Student: What is the target?

Tutor: An S24 family peptidase from Methylosinus, possibly just one domain of it.

Student: Here is its sequence: MGFNGKTRAATPDAAQLIRSTGFSMAPTIADRALIMVDRFSRDVVDGEIYVVSLGDEVRIKRVHKAISGKITLESDNDDKRLFPDEELSPADSMQLRVRGRAFWTEKEL

And the starting design, a 63-residue minibinder: QIEILFSMRDIERAFRLYLRKNGRRPPTKEDLIETLRELGIPATDDSVDALARVFRAMLRAMQ

Where do they meet?

Tutor: The binder's opening strand pairs with the target strand around Leu17 to Thr21, while its first and third helices cover neighbouring surface. All structures and effects here are computed predictions, so real binding may differ. Each variant is made from, and compared with, the best so far, called the working design.

Student: How would binding shift if the binder took on leucine 5 to alanine?

Tutor: It would likely weaken sharply. Leu5 lies in the pairing strand, against target Leu17, Ile18 and Arg19. With alanine no reliable complex emerges, presumably because a methyl group cannot fill that space.

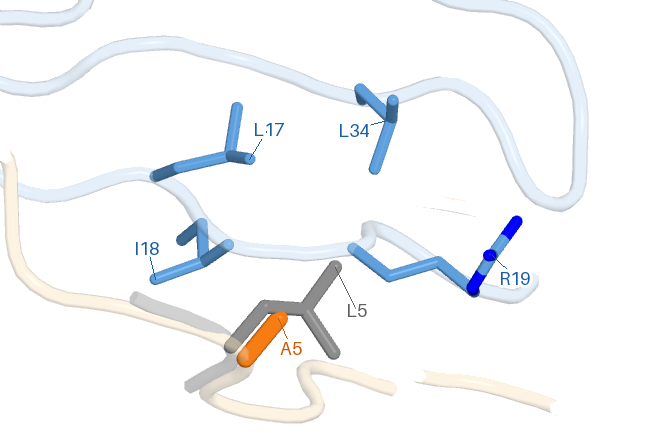
Leucine 5 to alanine by target Leu17, Ile18, Arg19 and Leu34, with the old side chain gray, the new orange and the target blue. Each close-up shows one of several predicted models, with close polar atoms joined by dashes; the description keeps to bonds found in a majority of the models.

Student: Is binding gained or reduced with glutamine 1 to methionine?

Tutor: Neither, by prediction. Methionine adds packing on target Thr21, but both residues make the same backbone hydrogen bond to it, which may matter more.

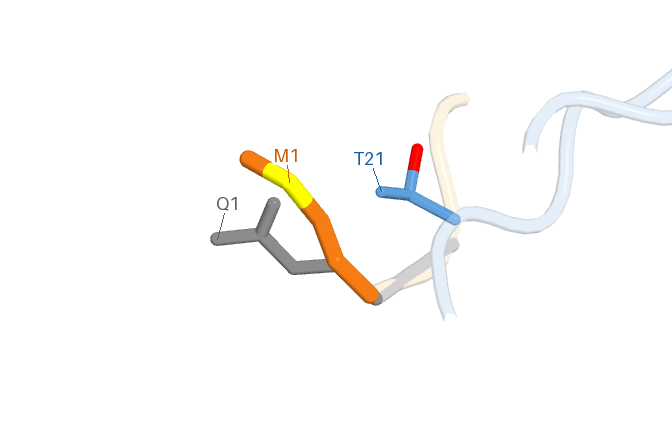
Glutamine 1 to methionine beside target Thr21.

Student: Should a variant with leucine 5 to valine and aspartate 46 to glutamate bind worse?

Tutor: Yes, far worse is expected, with no trustworthy placement. Valine shortens the strand's packing residue, while glutamate lengthens a third-helix residue that hydrogen-bonds to target Arg19. Either could be responsible.

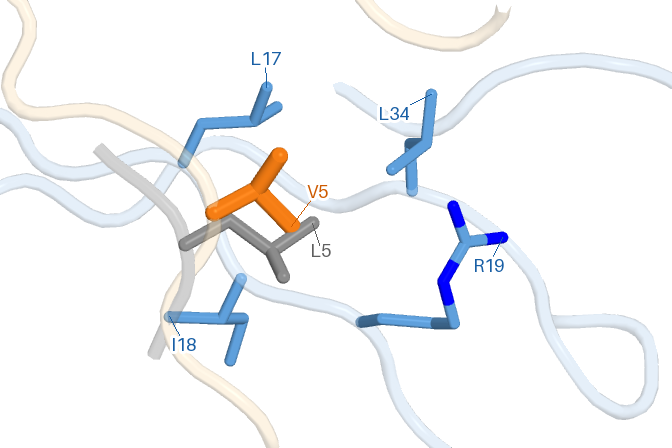
Leucine 5 to valine near target Leu17, Ile18, Arg19 and Leu34.

Student: Does the binder do better with alanine 61 to phenylalanine?

Tutor: No, it is predicted to bind worse. Ala61, late in the third helix, grazes target Asn4, and the ring finds no lasting partner. New contacts appear elsewhere, so the loss is hard to explain.

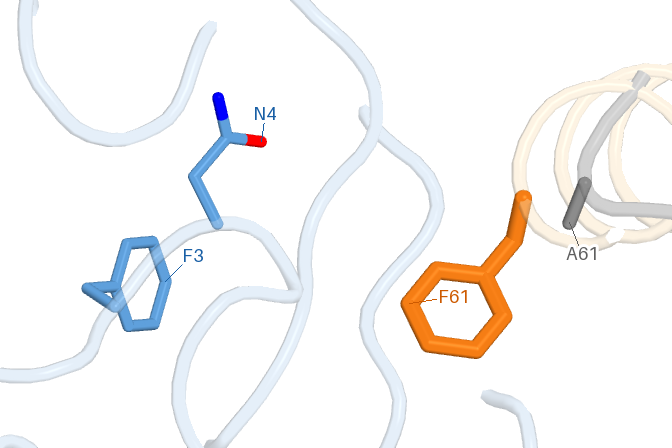
Alanine 61 to phenylalanine near target Phe3 and Asn4.

Student: Say we engineer in isoleucine 4 to proline. Gain, loss or no real change?

Tutor: No real change is predicted. Packing on target Gln16 fades, but the binder's Phe6 gains a backbone hydrogen bond to it. Proline lacks an amide hydrogen, which this position apparently doesn't need for pairing.

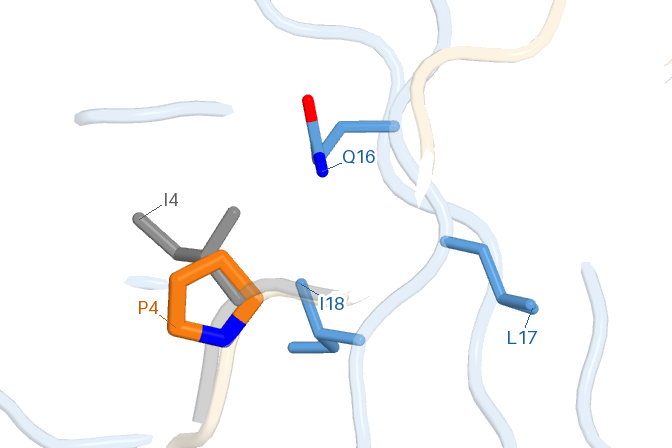
Isoleucine 4 to proline beside target Gln16, Leu17 and Ile18.

Student: How would binding shift with glutamate 3 to lysine, leucine 5 to methionine and alanine 50 to arginine?

Tutor: It would probably weaken greatly, with no dependable complex. Glu3's salt bridge to target Arg19 may turn into repulsion, Leu5's shape changes, and arginine could crowd target Leu34, where Ala50 rests. These effects can't be separated.

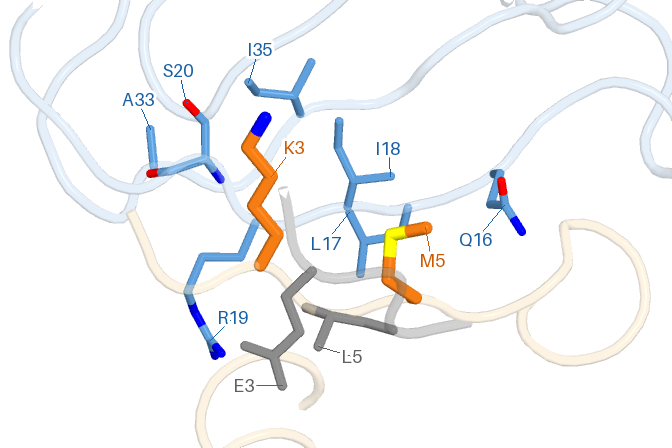
Leucine 5 to methionine and glutamate 3 to lysine, overlaid on the earlier design's pose, near target Gln16 through Ser20.

Student: Is binding gained or reduced with aspartate 49 to glutamate?

Tutor: Gained, in the prediction. Asp49 in the third helix has no stable partner, whereas glutamate, one carbon longer, reaches target Arg19 for a salt bridge. This becomes the working design.

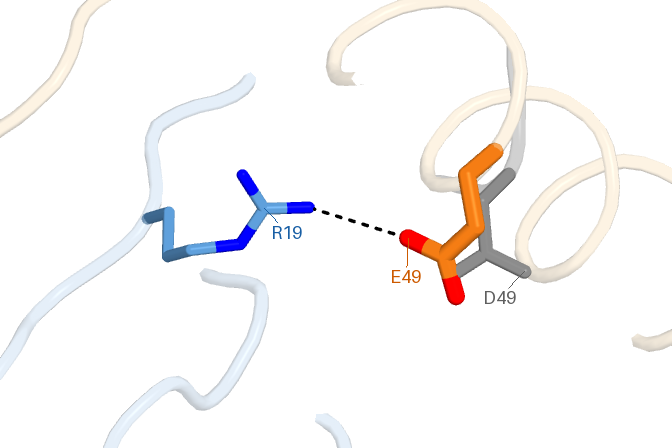
Aspartate 49 to glutamate beside target Arg19.

Student: Should phenylalanine 15 to tyrosine with arginine 53 to asparagine bind worse?

Tutor: Yes, much worse, by prediction. Neither ring at 15 holds a target contact. Arg53 packs on target Leu34 and forms a salt bridge with target Glu106, while asparagine only brushes them. The binder's Glu3 and Glu49 also lose their bridges. I suspect position 53, though it isn't isolated.

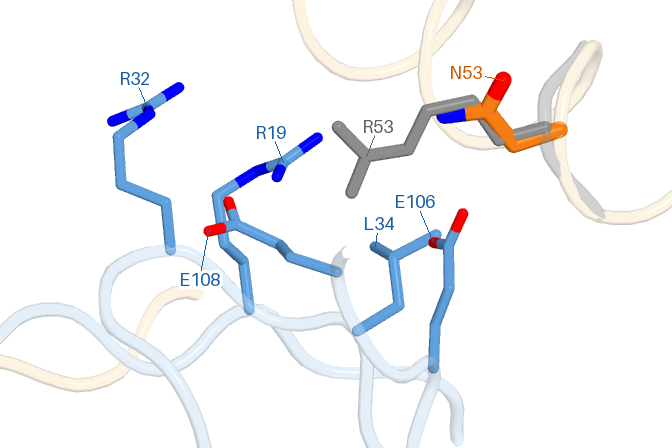
Arginine 53 to asparagine near target Arg19, Leu34 and Glu106.

Student: Is binding better with aspartate 31 to valine and alanine 43 to tyrosine?

Tutor: No, it is expected to be worse. These second-helix and loop positions make no steady target contact before or after. Contacts shift elsewhere and the binder's Glu49 loses its bridge, suggesting an indirect effect.

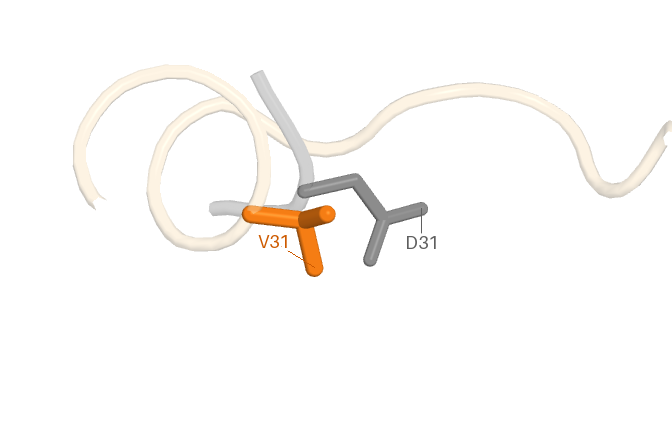
Aspartate 31 to valine, with no target residue close enough to draw.

Student: Say we introduce glutamine 1 to serine. Gain or loss?

Tutor: No real change is computed. The backbone bond to target Thr21 persists, again suggesting a tolerant position.

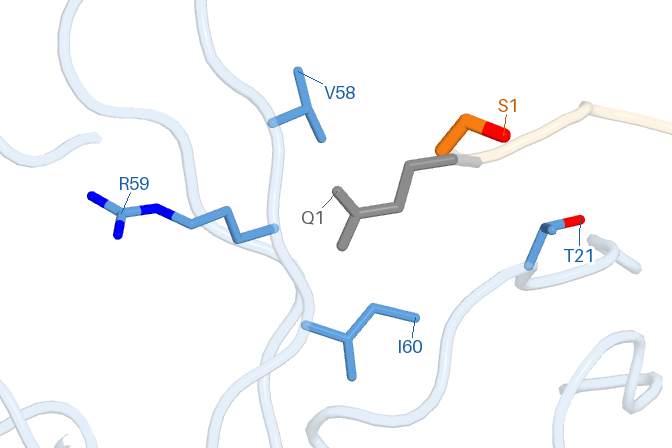
Glutamine 1 to serine near target Thr21, Val58, Arg59 and Ile60.

Student: How would binding shift with aspartate 31 to glutamate?

Tutor: It would probably not shift. The charge is kept, and neither residue engages the target.

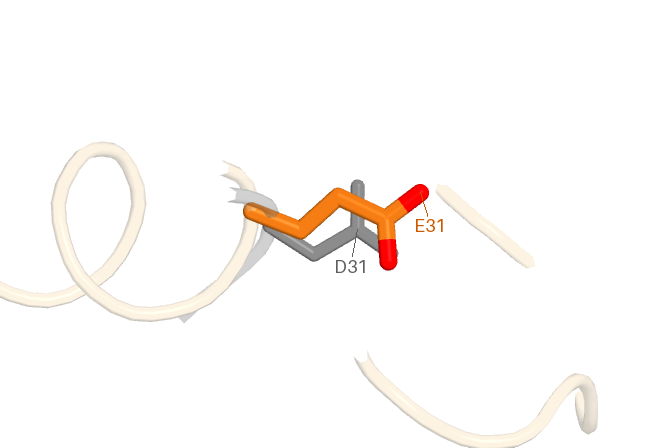
Aspartate 31 to glutamate, with no target residue within drawing range.

Student: Is binding gained or reduced with leucine 5 to isoleucine?

Tutor: Greatly reduced, the prediction says. Isoleucine keeps the same partners, but the binder's Ile2 loses target Ser20, and its Met8 and Glu12 lose target Pro12. Branching nearer the backbone may shift how the binder sits, so hydrophobicity alone seems insufficient.

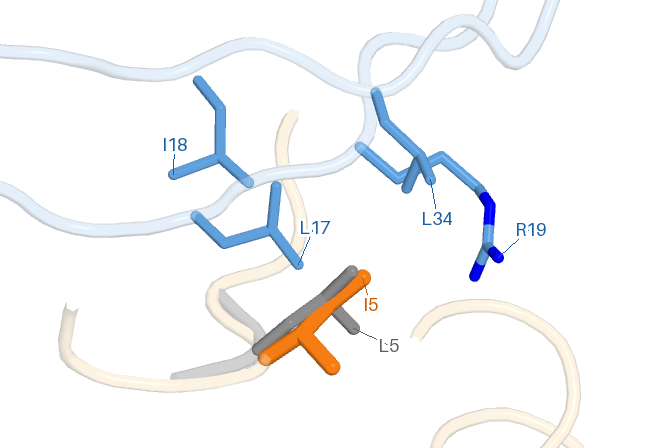
Leucine 5 to isoleucine by target Leu17, Ile18, Arg19 and Leu34.

Student: Should glutamate 12 to methionine with aspartate 46 to serine bind worse?

Tutor: No, it is predicted to bind better, and becomes the working design. Met12 in the first helix keeps the packing on target Pro12, plausibly a better match for that nonpolar ring. Ser46 replaces a salt bridge to target Arg19 with hydrogen bonds, and the binder's Arg53 gains one to the backbone of target Arg32. Either mutation could carry the gain.

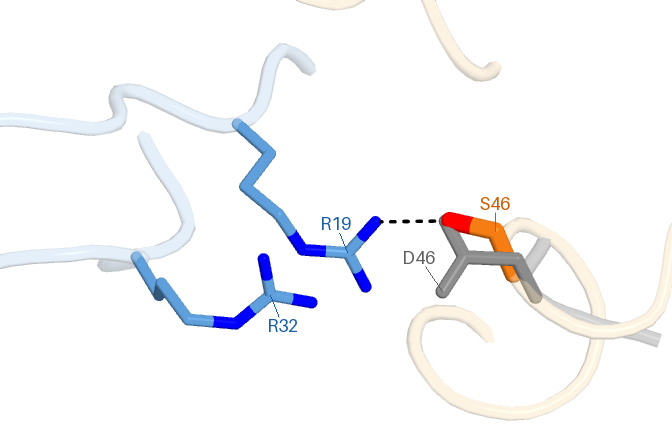
Aspartate 46 to serine near target Arg19 and Arg32.

Student: Is binding better with methionine 12 to arginine and serine 46 to glutamate?

Tutor: No, far worse is predicted. Both form salt bridges, to target Asp13 and Arg19 respectively, but Met12's packing and Ser46's hydrogen bonds go, as does the bond to target Arg32. Pairing charges may not repay a poorer fit.

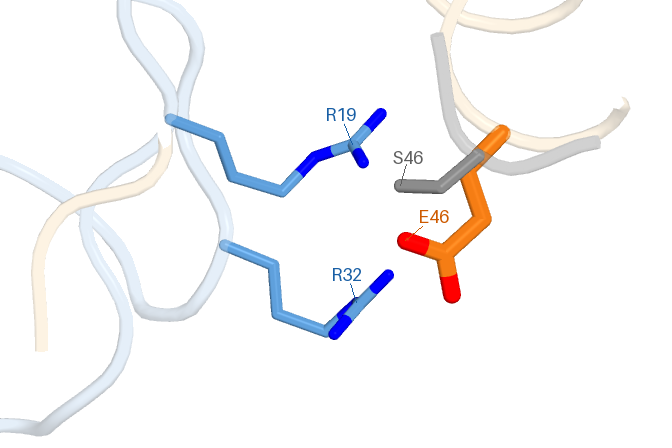
Serine 46 to glutamate near target Arg19 and Arg32.

Student: Say we combine methionine 8 to phenylalanine, serine 46 to aspartate and alanine 50 to methionine. Gain or loss?

Tutor: A large predicted loss. Phe8 keeps methionine's contacts with target Pro12, Ala15 and Met36. Asp46 bridges to target Arg19 and Met50 packs against it, while the binder's Glu49 loses its bridge. Crowding around that arginine is one possible cause.

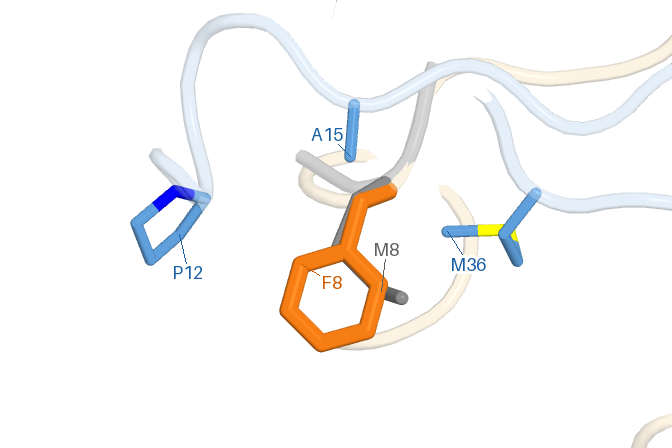
Methionine 8 to phenylalanine by target Pro12, Ala15 and Met36.

Student: How would binding shift with glutamine 1 to arginine, glutamate 3 to leucine and arginine 9 to tyrosine?

Tutor: It would likely weaken a great deal. Arg1 adds a hydrogen bond to target Thr21, but Leu3 cannot form the bridge to target Arg19, and Tyr9 loses a backbone bond to target Pro12. The binder's Leu5 also loses packing. No single cause stands out.

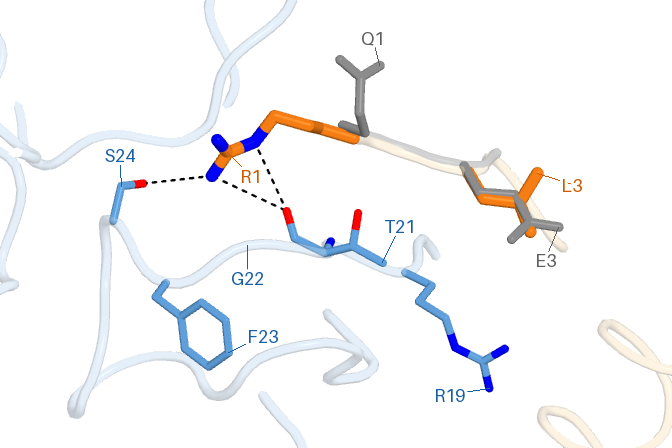
Glutamine 1 to arginine and glutamate 3 to leucine near target Arg19 and Thr21.

Student: Is binding gained or reduced with serine 7 to asparagine and arginine 53 to glutamate?

Tutor: Reduced, as modelled. Position 7 only skims the target either way. Glu53 bridges to target Arg19, but loses the bond to target Arg32 and faces like-charged target Glu106, while the binder's Glu3 loses its bridge. The charge reversal is the likelier cause.

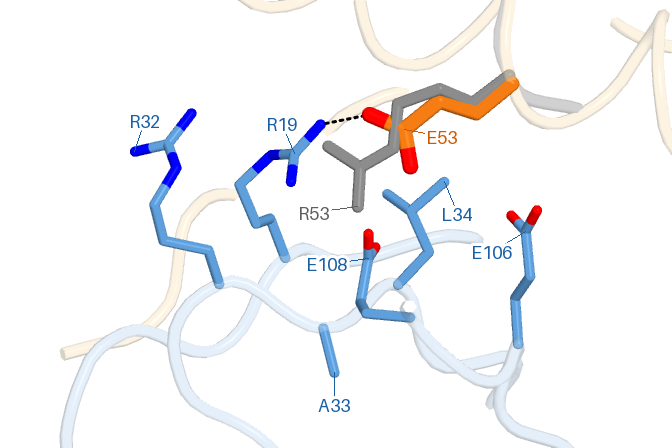
Arginine 53 to glutamate near target Arg19, Arg32, Leu34 and Glu106.

Student: Should glutamine 1 to serine, methionine 8 to leucine and alanine 57 to isoleucine bind worse?

Tutor: No, better binding is expected, and all are kept. Ser1, neutral alone earlier, retains its backbone bond. Leu8 keeps target Pro12 and Ala15 but leaves Met36. Ile57 in the third helix reaches target Trp104, unlike alanine. That hydrophobic contact may explain the gain, though it isn't isolated.

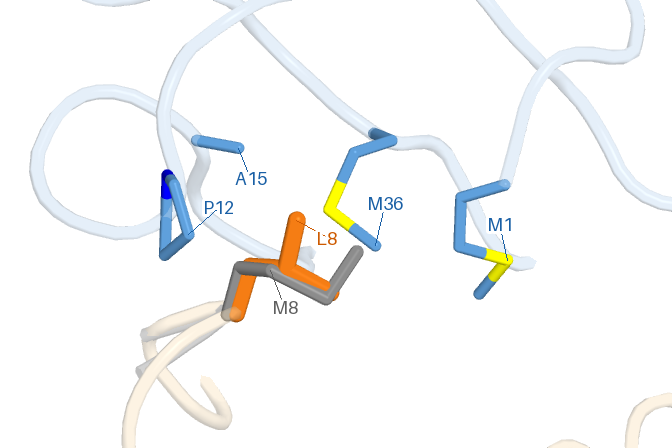
Methionine 8 to leucine near target Met1, Pro12, Ala15 and Met36.

Student: Which design is best overall?

Tutor: This one, predicted to bind far better than the start, with a confidently modelled interface. It carries Ser1, Leu8, Met12, Ser46, Glu49 and Ile57: SIEILFSLRDIMRAFRLYLRKNGRRPPTKEDLIETLRELGIPATDSSVEALARVFRIMLRAMQ

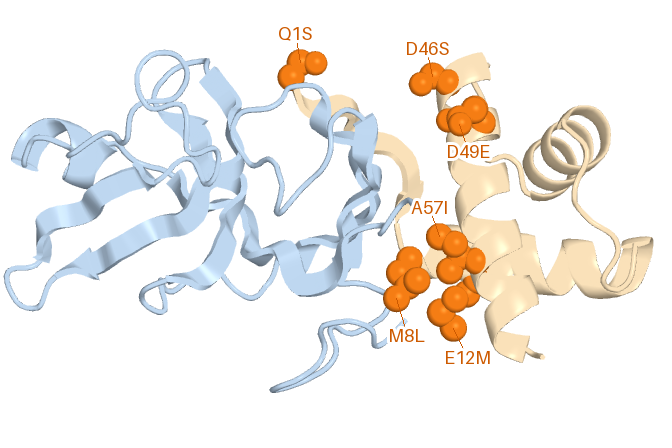
The final complex, target pale blue and binder pale orange, with side chains that differ from the start as orange spheres.

Student: So what does this target want?

Tutor: The predictions favor a paired strand with leucine at binder position 5, and Ile2 against target Ile18, Val58 and Ile60. Around target Arg19 they favor Glu3, Glu49, a small polar Ser46 and a compact Ala50. Binder Arg53 suits target Glu106, and nonpolar side chains at 8, 12 and 57 suit target Pro12, Ala15 and Trp104, though several of these preferences rest on combined mutations. Position 1 looks flexible. The predictions argue against replacing Leu5, adding bulk at 61, removing the positive charge at 53, or adding salt bridges at the expense of existing packing and hydrogen bonds.